Interviewer: How does a nanobody grip a surface where arginines and lysines surround small hydrophobic patches? That is the problem at this site on a Bacillales protein containing a methylated-DNA-[protein]-cysteine S-methyltransferase DNA-binding domain.

The target sequence is: MTPFTERVIQLIQNIPEGKVATYGQIASLAGSPRAARQVVRILHSMSKKYQLPWHRVINAQGKIGLKDEQSYYEQLMRLEAEGIAFGQHDWIDLEIFQWKTDKDRC

The starting nanobody is: QVQLVESGGGLVQPGGSLRLSCAASGFTVSSYLMTWVRQAPGKGPEWIADIFPWGHIDWDDSTKGRFTISRDNAKNTLYLQMTSLKPEDTALYYCTALEMSFPNGYDQHRYRGPGTQVTVSS

Predicted complex (target, then binder):
């Protein structure tokens, strides 16, 4: 497991309940801002093994990124159960719900 | 049955241009994370660019400005437009597709085409 993969796993594990992070946010915090594709790959390959809260990762448009209908609604239901409010077309207001990390606070 | 078939490679002189195509069947390119990758002899794979279902594109800096990823949803085809080609661009170019689905213990559906050879030489 590469150091980048370890950092991504740890970051995703630490997304608080009721908050979301974007694929690009996780890639940037893990040290490779252009590696959002690797965050997608890690979510798919590692979520079961590490019981990752994969549902807390969304796209930068404030939308669920999963494209098949079953996965889409599973993510929506999990986020709603955690208190995420959805606007029109299932939009999530990142100003309210995006995880603010220590790197972002100082 | 899922297939990815690349085409458009060949021999080209330095400074030339090529457009590579990656025709997909068995799935919709706009629902997958689509990637162009190249591999030169004796080297590991080198990622060029990604296009996400929602249109976001990430680029490798070494080819940014010379290579452009795009897709045509009506033809279910991914493209790589290459310009200002150099001998160091010589490689096998292939596309990959990564399923954007629920990670519930399935093997993630990953598809890779056989690739198309690009050779940049005088």
């Amino acid at each position: 497991m590469t150091p980048f993969t370890e950092r991504v796993i740890q970051l995703i594990q630490n997304i608080p309940e009721g908050k979301v992070a974007t694929y690009g946010q996780i890639a940037s915090l893990a040290g490779s801002p252009r590696a959002a594709r690797q965050v997608v790959r890690i979510l798919h390959s590692m979520s079961k093994k590490y019981q990752l809260p994969w549902h807390r990762v969304i796209n930068a448009q404030g939308k669920i990124g999963l494209k098949d209908e079953q996965s889409y609604y599973e993510q929506l239901m999990r986020l709603e159960a955690e208190g995420i409010a959805f606007g029109q077309h299932d939009w999530i207001d990142l100003e309210i719900f995006q995880w603010k990390t220590d790197k972002d606070r100082c | 049955q899922v297939q990815l078939v690349e085409s458009g490679g060949g021999l080209v002189q330095p400074g030339g241009s090529l457009r590579l195509s990656c025709a997909a069947s068995g799935f919709t390119v706009s629902s997958y994370l689509m990637t162009w990758v190249r591999q030169a002899p004796g080297k590991g794979p080198e990622w060029i660019a990604d296009i996400f279902p929602w249109g976001h594109i990430d680029w490798d800096d070494s080819t940014k400005g010379r290579f452009t990823i795009s897709r045509d949803n009506a033809k279910n085809t991914l493209y790589l437009q290459m310009t200002s080609l150099k001998p160091e661009d010589t490689a096998l170019y292939y596309c990959t597709a990564l399923e954007m689905s629920f990670p519930n213990g399935y093997d993630q559906h990953r598809y890779r085409g056989p690739g198309t050879q690009v050779t940049v030489s005088s």

Designer: All structures and outcomes here are computed, with no affinity measured. Numbering runs sequentially along each chain, without an antibody scheme. At the start, binder D50 and D61 form salt bridges with target R37 and R34, respectively, while CDR3 lies across target V40, H44 and K67. Each design is compared with the parent, meaning the best so far.

Interviewer: What does F52I do in CDR2?

Designer: It gives a far poorer predicted binder. Binder F52 rests against target A36 and R37, and with isoleucine no reliable complex emerges. A branched aliphatic chain probably cannot replace that flat ring.

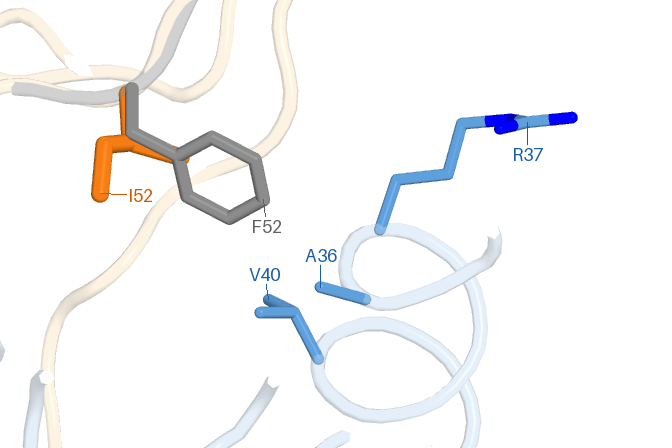
F52I laid onto the parent's pose, with the old side chain gray, the new one orange and target A36, R37 and V40 blue. The close-ups each come from a single predicted structure, whose polar contacts are dashed; the discussion ignores those that don't recur across predictions.

Interviewer: And M100N, in CDR3?

Designer: This is a far poorer predicted binder. Binder M100 touches target V40 and K67 and pairs its backbone with that of K67. The variant cannot be placed confidently, perhaps because asparagine is too short and polar here.

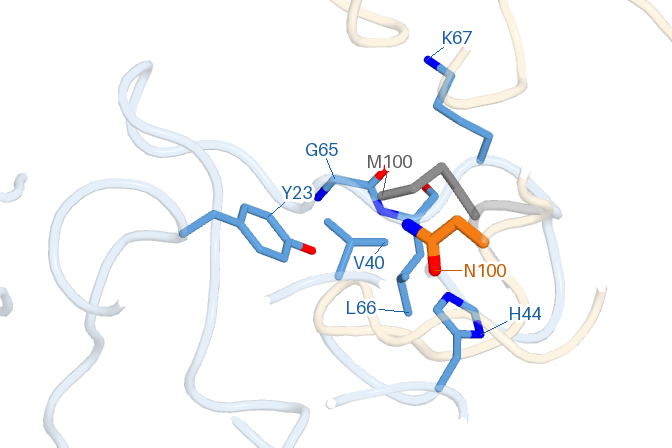
M100N overlaid on the parent's pose, near target V40, L66 and K67.

Interviewer: How does G105R fare in the same loop?

Designer: It is a better predicted binder and becomes the parent. The glycine grazes target K48, and the arginine only brushes target H44, so these contacts don't explain the gain.

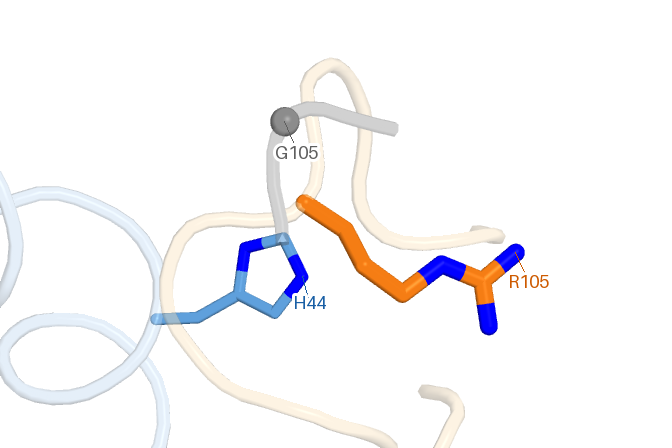
G105R beside target H44, with the old binder laid onto the new pose.

Interviewer: What about nearby P103A?

Designer: That makes a poorer predicted binder. Proline nestles against target H44, S47 and W54, whereas alanine keeps only the tryptophan. Some contacts appear elsewhere, but binder M100 loses its hold on target K67. Proline may both fill space and brace the loop.

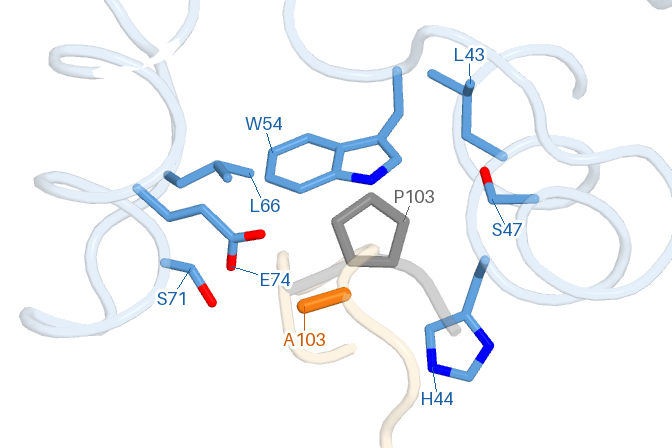
P103A with target residues including H44, S47 and W54.

Interviewer: What happens with W54D in the binder's CDR2?

Designer: The result is a far poorer predicted binder, with no dependable pose. The binder's tryptophan spans target Y23, N59, Q61 and G65, with a backbone hydrogen bond to Q61. A small, charged aspartate presumably cannot cover so broad a patch.

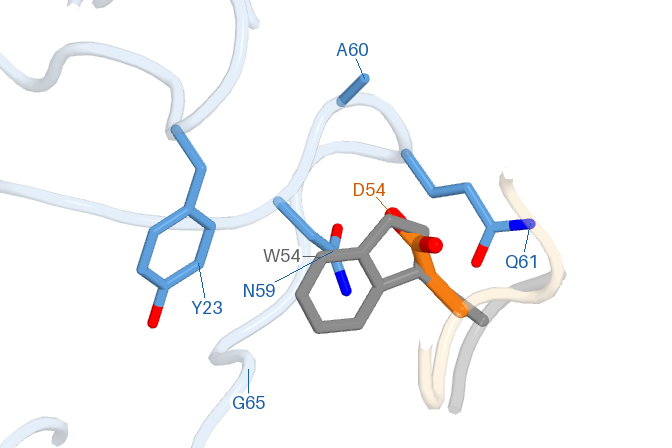
W54D superimposed on the parent's pose, near target Y23, N59, Q61 and G65.

Interviewer: And N104L, in CDR3?

Designer: It is a poorer predicted binder. Asparagine hydrogen-bonds to the backbone of target K48, while leucine leans on target E74 instead. Trading a polar bond for a greasy group beside a carboxylate may be the cost.

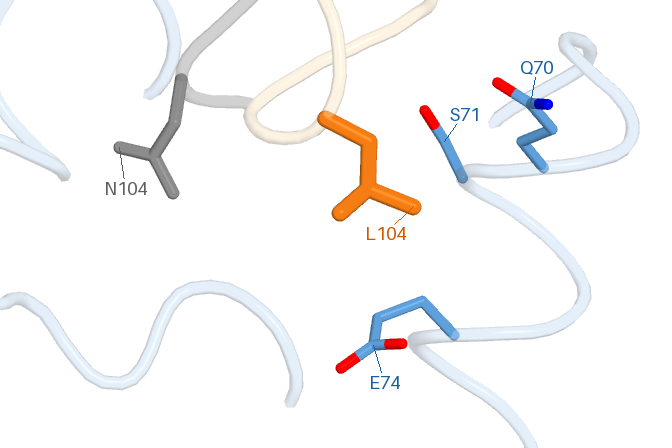
N104L near target Q70, S71 and E74, with the old binder laid onto the new pose.

Interviewer: How does F52E/M100N compare?

Designer: It is a far poorer predicted binder, and its placement is uncertain. In the parent, these positions meet target A36 and R37, and target V40 and the G65 to D68 stretch. M100N alone is already very damaging, so this says little about F52E.

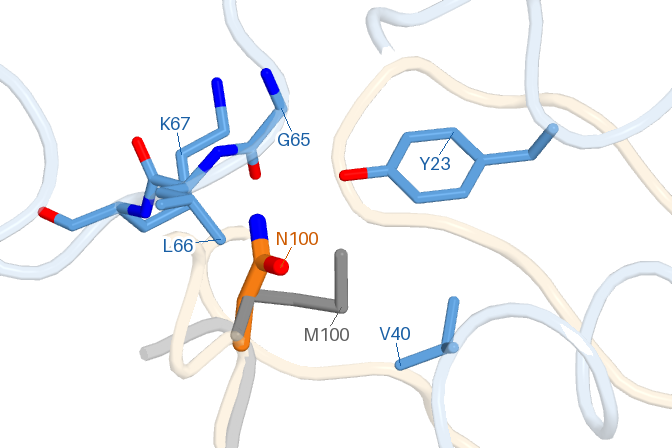
M100N from the double mutant, laid onto the parent's pose near target V40, G65, L66 and K67.

Interviewer: What comes of D58G/R110S?

Designer: A far poorer predicted binder. Binder D58 in CDR2 lies against target R34, and binder R110 in CDR3 sits near the like-charged target R41. Neither replacement keeps a lasting contact, and gains elsewhere, including a salt bridge from binder R105 to target D68, don't compensate. Since easing repulsion ought to help, I suspect D58G, but neither mutation is isolated.

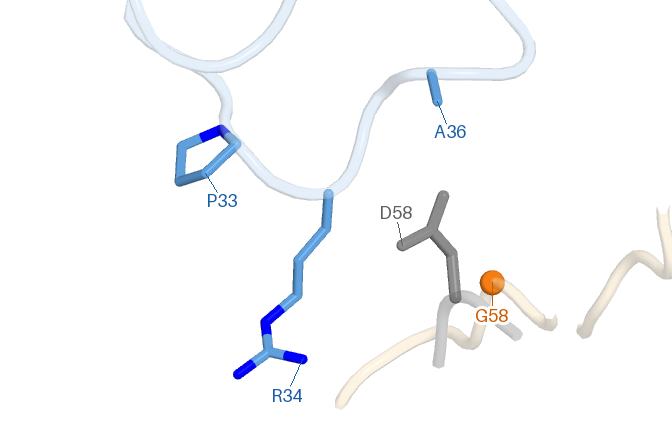
D58G beside target P33, R34 and A36.

Interviewer: And R105G/D107G, both in CDR3?

Designer: This pair gives a better predicted binder and is carried forward. Both old residues skim target H44, and neither glycine holds a contact. Binder L98 and the E99 backbone now engage that histidine, while binder Q108 lets go. Because position 105 reverts, only D107G separates this parent from the start, so it earns the credit over that design, possibly by letting the loop resettle.

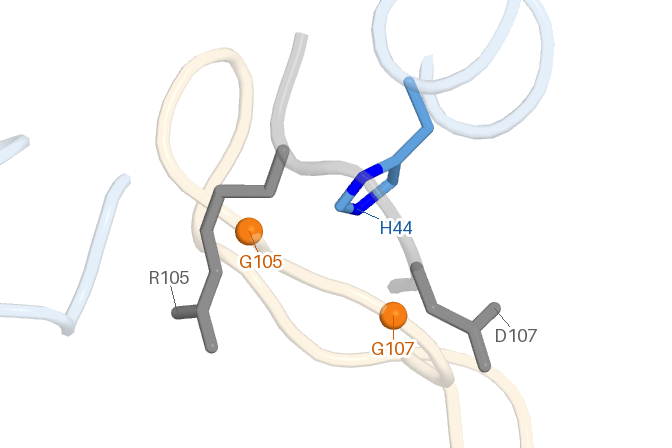
R105G/D107G near target H44.

Interviewer: What does R110E do?

Designer: It yields a better predicted binder, which becomes the parent. Where arginine faces target R41 with the same charge, glutamate forms a salt bridge, and turning repulsion into attraction is the likely reason. Binder M100 also gains a backbone bond with target D68, and binder F102 trades target Y23, L43 and H44 for S71.

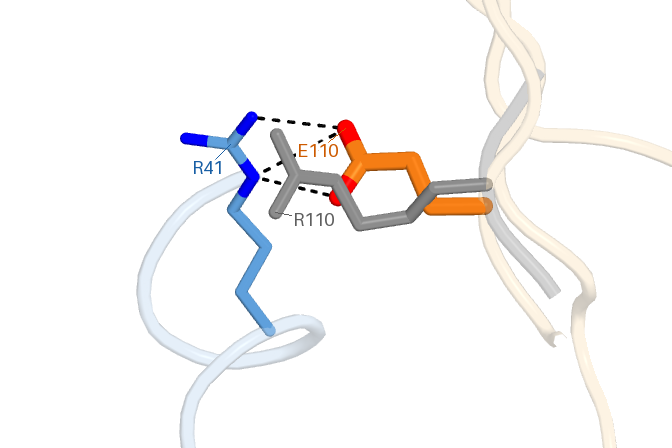
R110E beside target R41.

Interviewer: How about S101H, in CDR3?

Designer: The design is a poorer predicted binder. Serine makes only glancing contact, whereas histidine hydrogen-bonds to target D68 and S71 and, through its backbone, to H44. However, the backbone bonds from binder M100 to target D68 and from binder F102 to target S71 disappear. The larger residue seems to gain its contacts at its neighbours' expense.

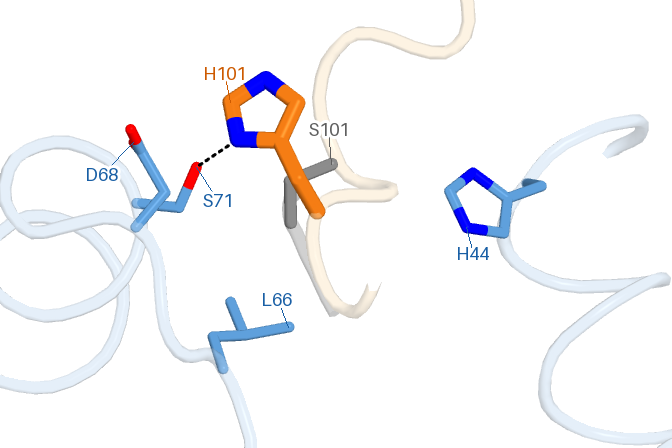
S101H among target H44, L66, D68 and S71.

Interviewer: And W59R, in CDR2?

Designer: As a predicted binder it is about the same, so the parent stays. Either residue bonds to target R34 through its backbone, which may be why the side chain matters little.

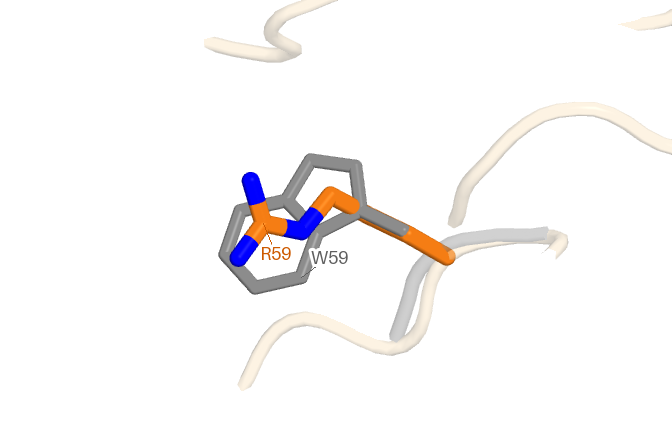
W59R, with no target residue close enough to draw.

Interviewer: What is the effect of F52Y?

Designer: It makes a poorer predicted binder. Tyrosine keeps the contact with target A36 and adds a hydrogen bond to the backbone of target R37. Yet CDR3 loses backbone bonds to target D68 and S71, so accommodating the hydroxyl may shift the nanobody.

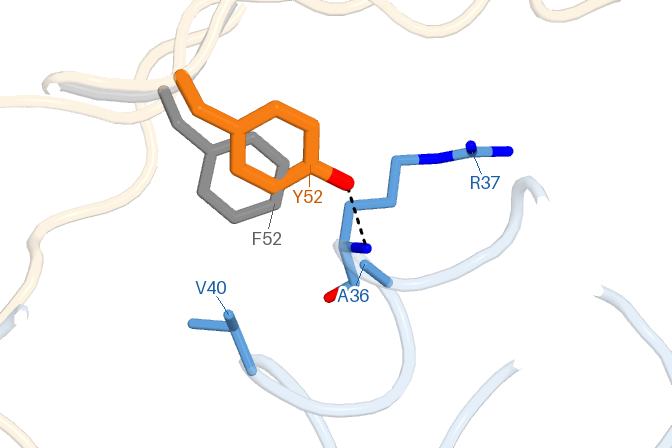
F52Y next to target A36, R37 and V40.

Interviewer: Where does M100I land?

Designer: It is a poorer predicted binder than the parent. Isoleucine still touches target V40 and keeps the backbone bond with K67, but loses the packing against K67 and the bond with D68. Hydrophobicity alone seems insufficient.

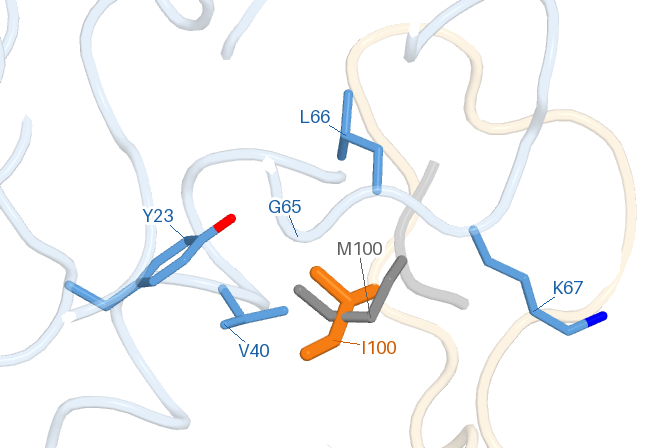
M100I with target residues including V40, L66 and K67.

Interviewer: And M100L?

Designer: Leucine also gives a poorer predicted binder. It meets target V40 and L66 but gives up the same contacts as isoleucine. As both branched isomers fall short, methionine's length and flexibility probably matter.

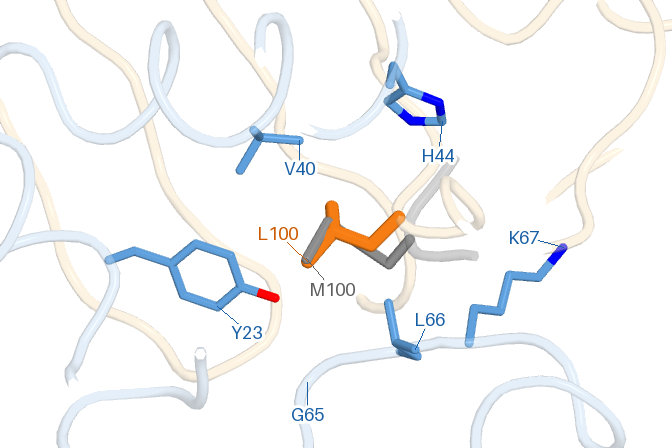
M100L near target V40, H44, L66 and K67.

Interviewer: What about W59E?

Designer: It is neither a better nor a poorer predicted binder, and isn't kept. The backbone bond to target R34 persists. With opposite charges faring alike, this position appears to work through its main chain.

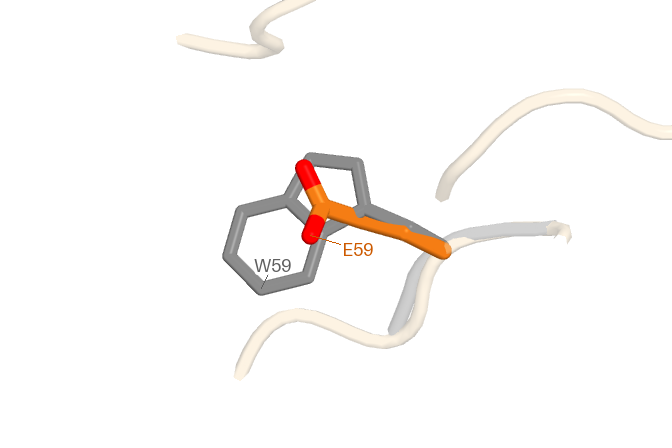
W59E, with no target residue near enough to be shown.

Interviewer: Which design is best overall?

Designer: The one carrying D107G/R110E, a far better predicted binder than the start, with a confidently modelled interface.

Its sequence is: QVQLVESGGGLVQPGGSLRLSCAASGFTVSSYLMTWVRQAPGKGPEWIADIFPWGHIDWDDSTKGRFTISRDNAKNTLYLQMTSLKPEDTALYYCTALEMSFPNGYGQHEYRGPGTQVTVSS

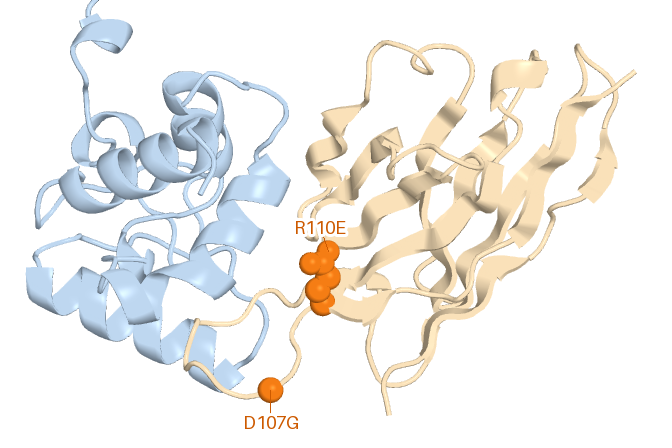
The whole final complex, with the target pale blue, the binder pale orange and the D107G/R110E positions as orange spheres.

Interviewer: So what does this target want from a binder?

Designer: The predictions favor acidic partners for its arginines: binder D50 for target R37, D61 for R34 and E110 for R41. Binder D58, also beside target R34, is probably worth keeping.

They also favor particular hydrophobic shapes. In CDR2, that means phenylalanine at 52 against target A36, and tryptophan at 54 across target Y23, N59, Q61 and G65. In CDR3, it means methionine at 100 against target V40 and K67, and proline at 103 against target H44, S47 and W54. Binder F102 touches target W54 and S71, though no design varies it. Around these, the loop does best with a small serine at 101, a polar asparagine at 104 and glycine at 107, while binder position 59 tolerates either charge.

The predictions argue against a positive charge facing target R41, short polar replacements for the hydrophobic anchors, and new side-chain hydrogen bonds that cost CDR3 its backbone bonds to target D68 and S71.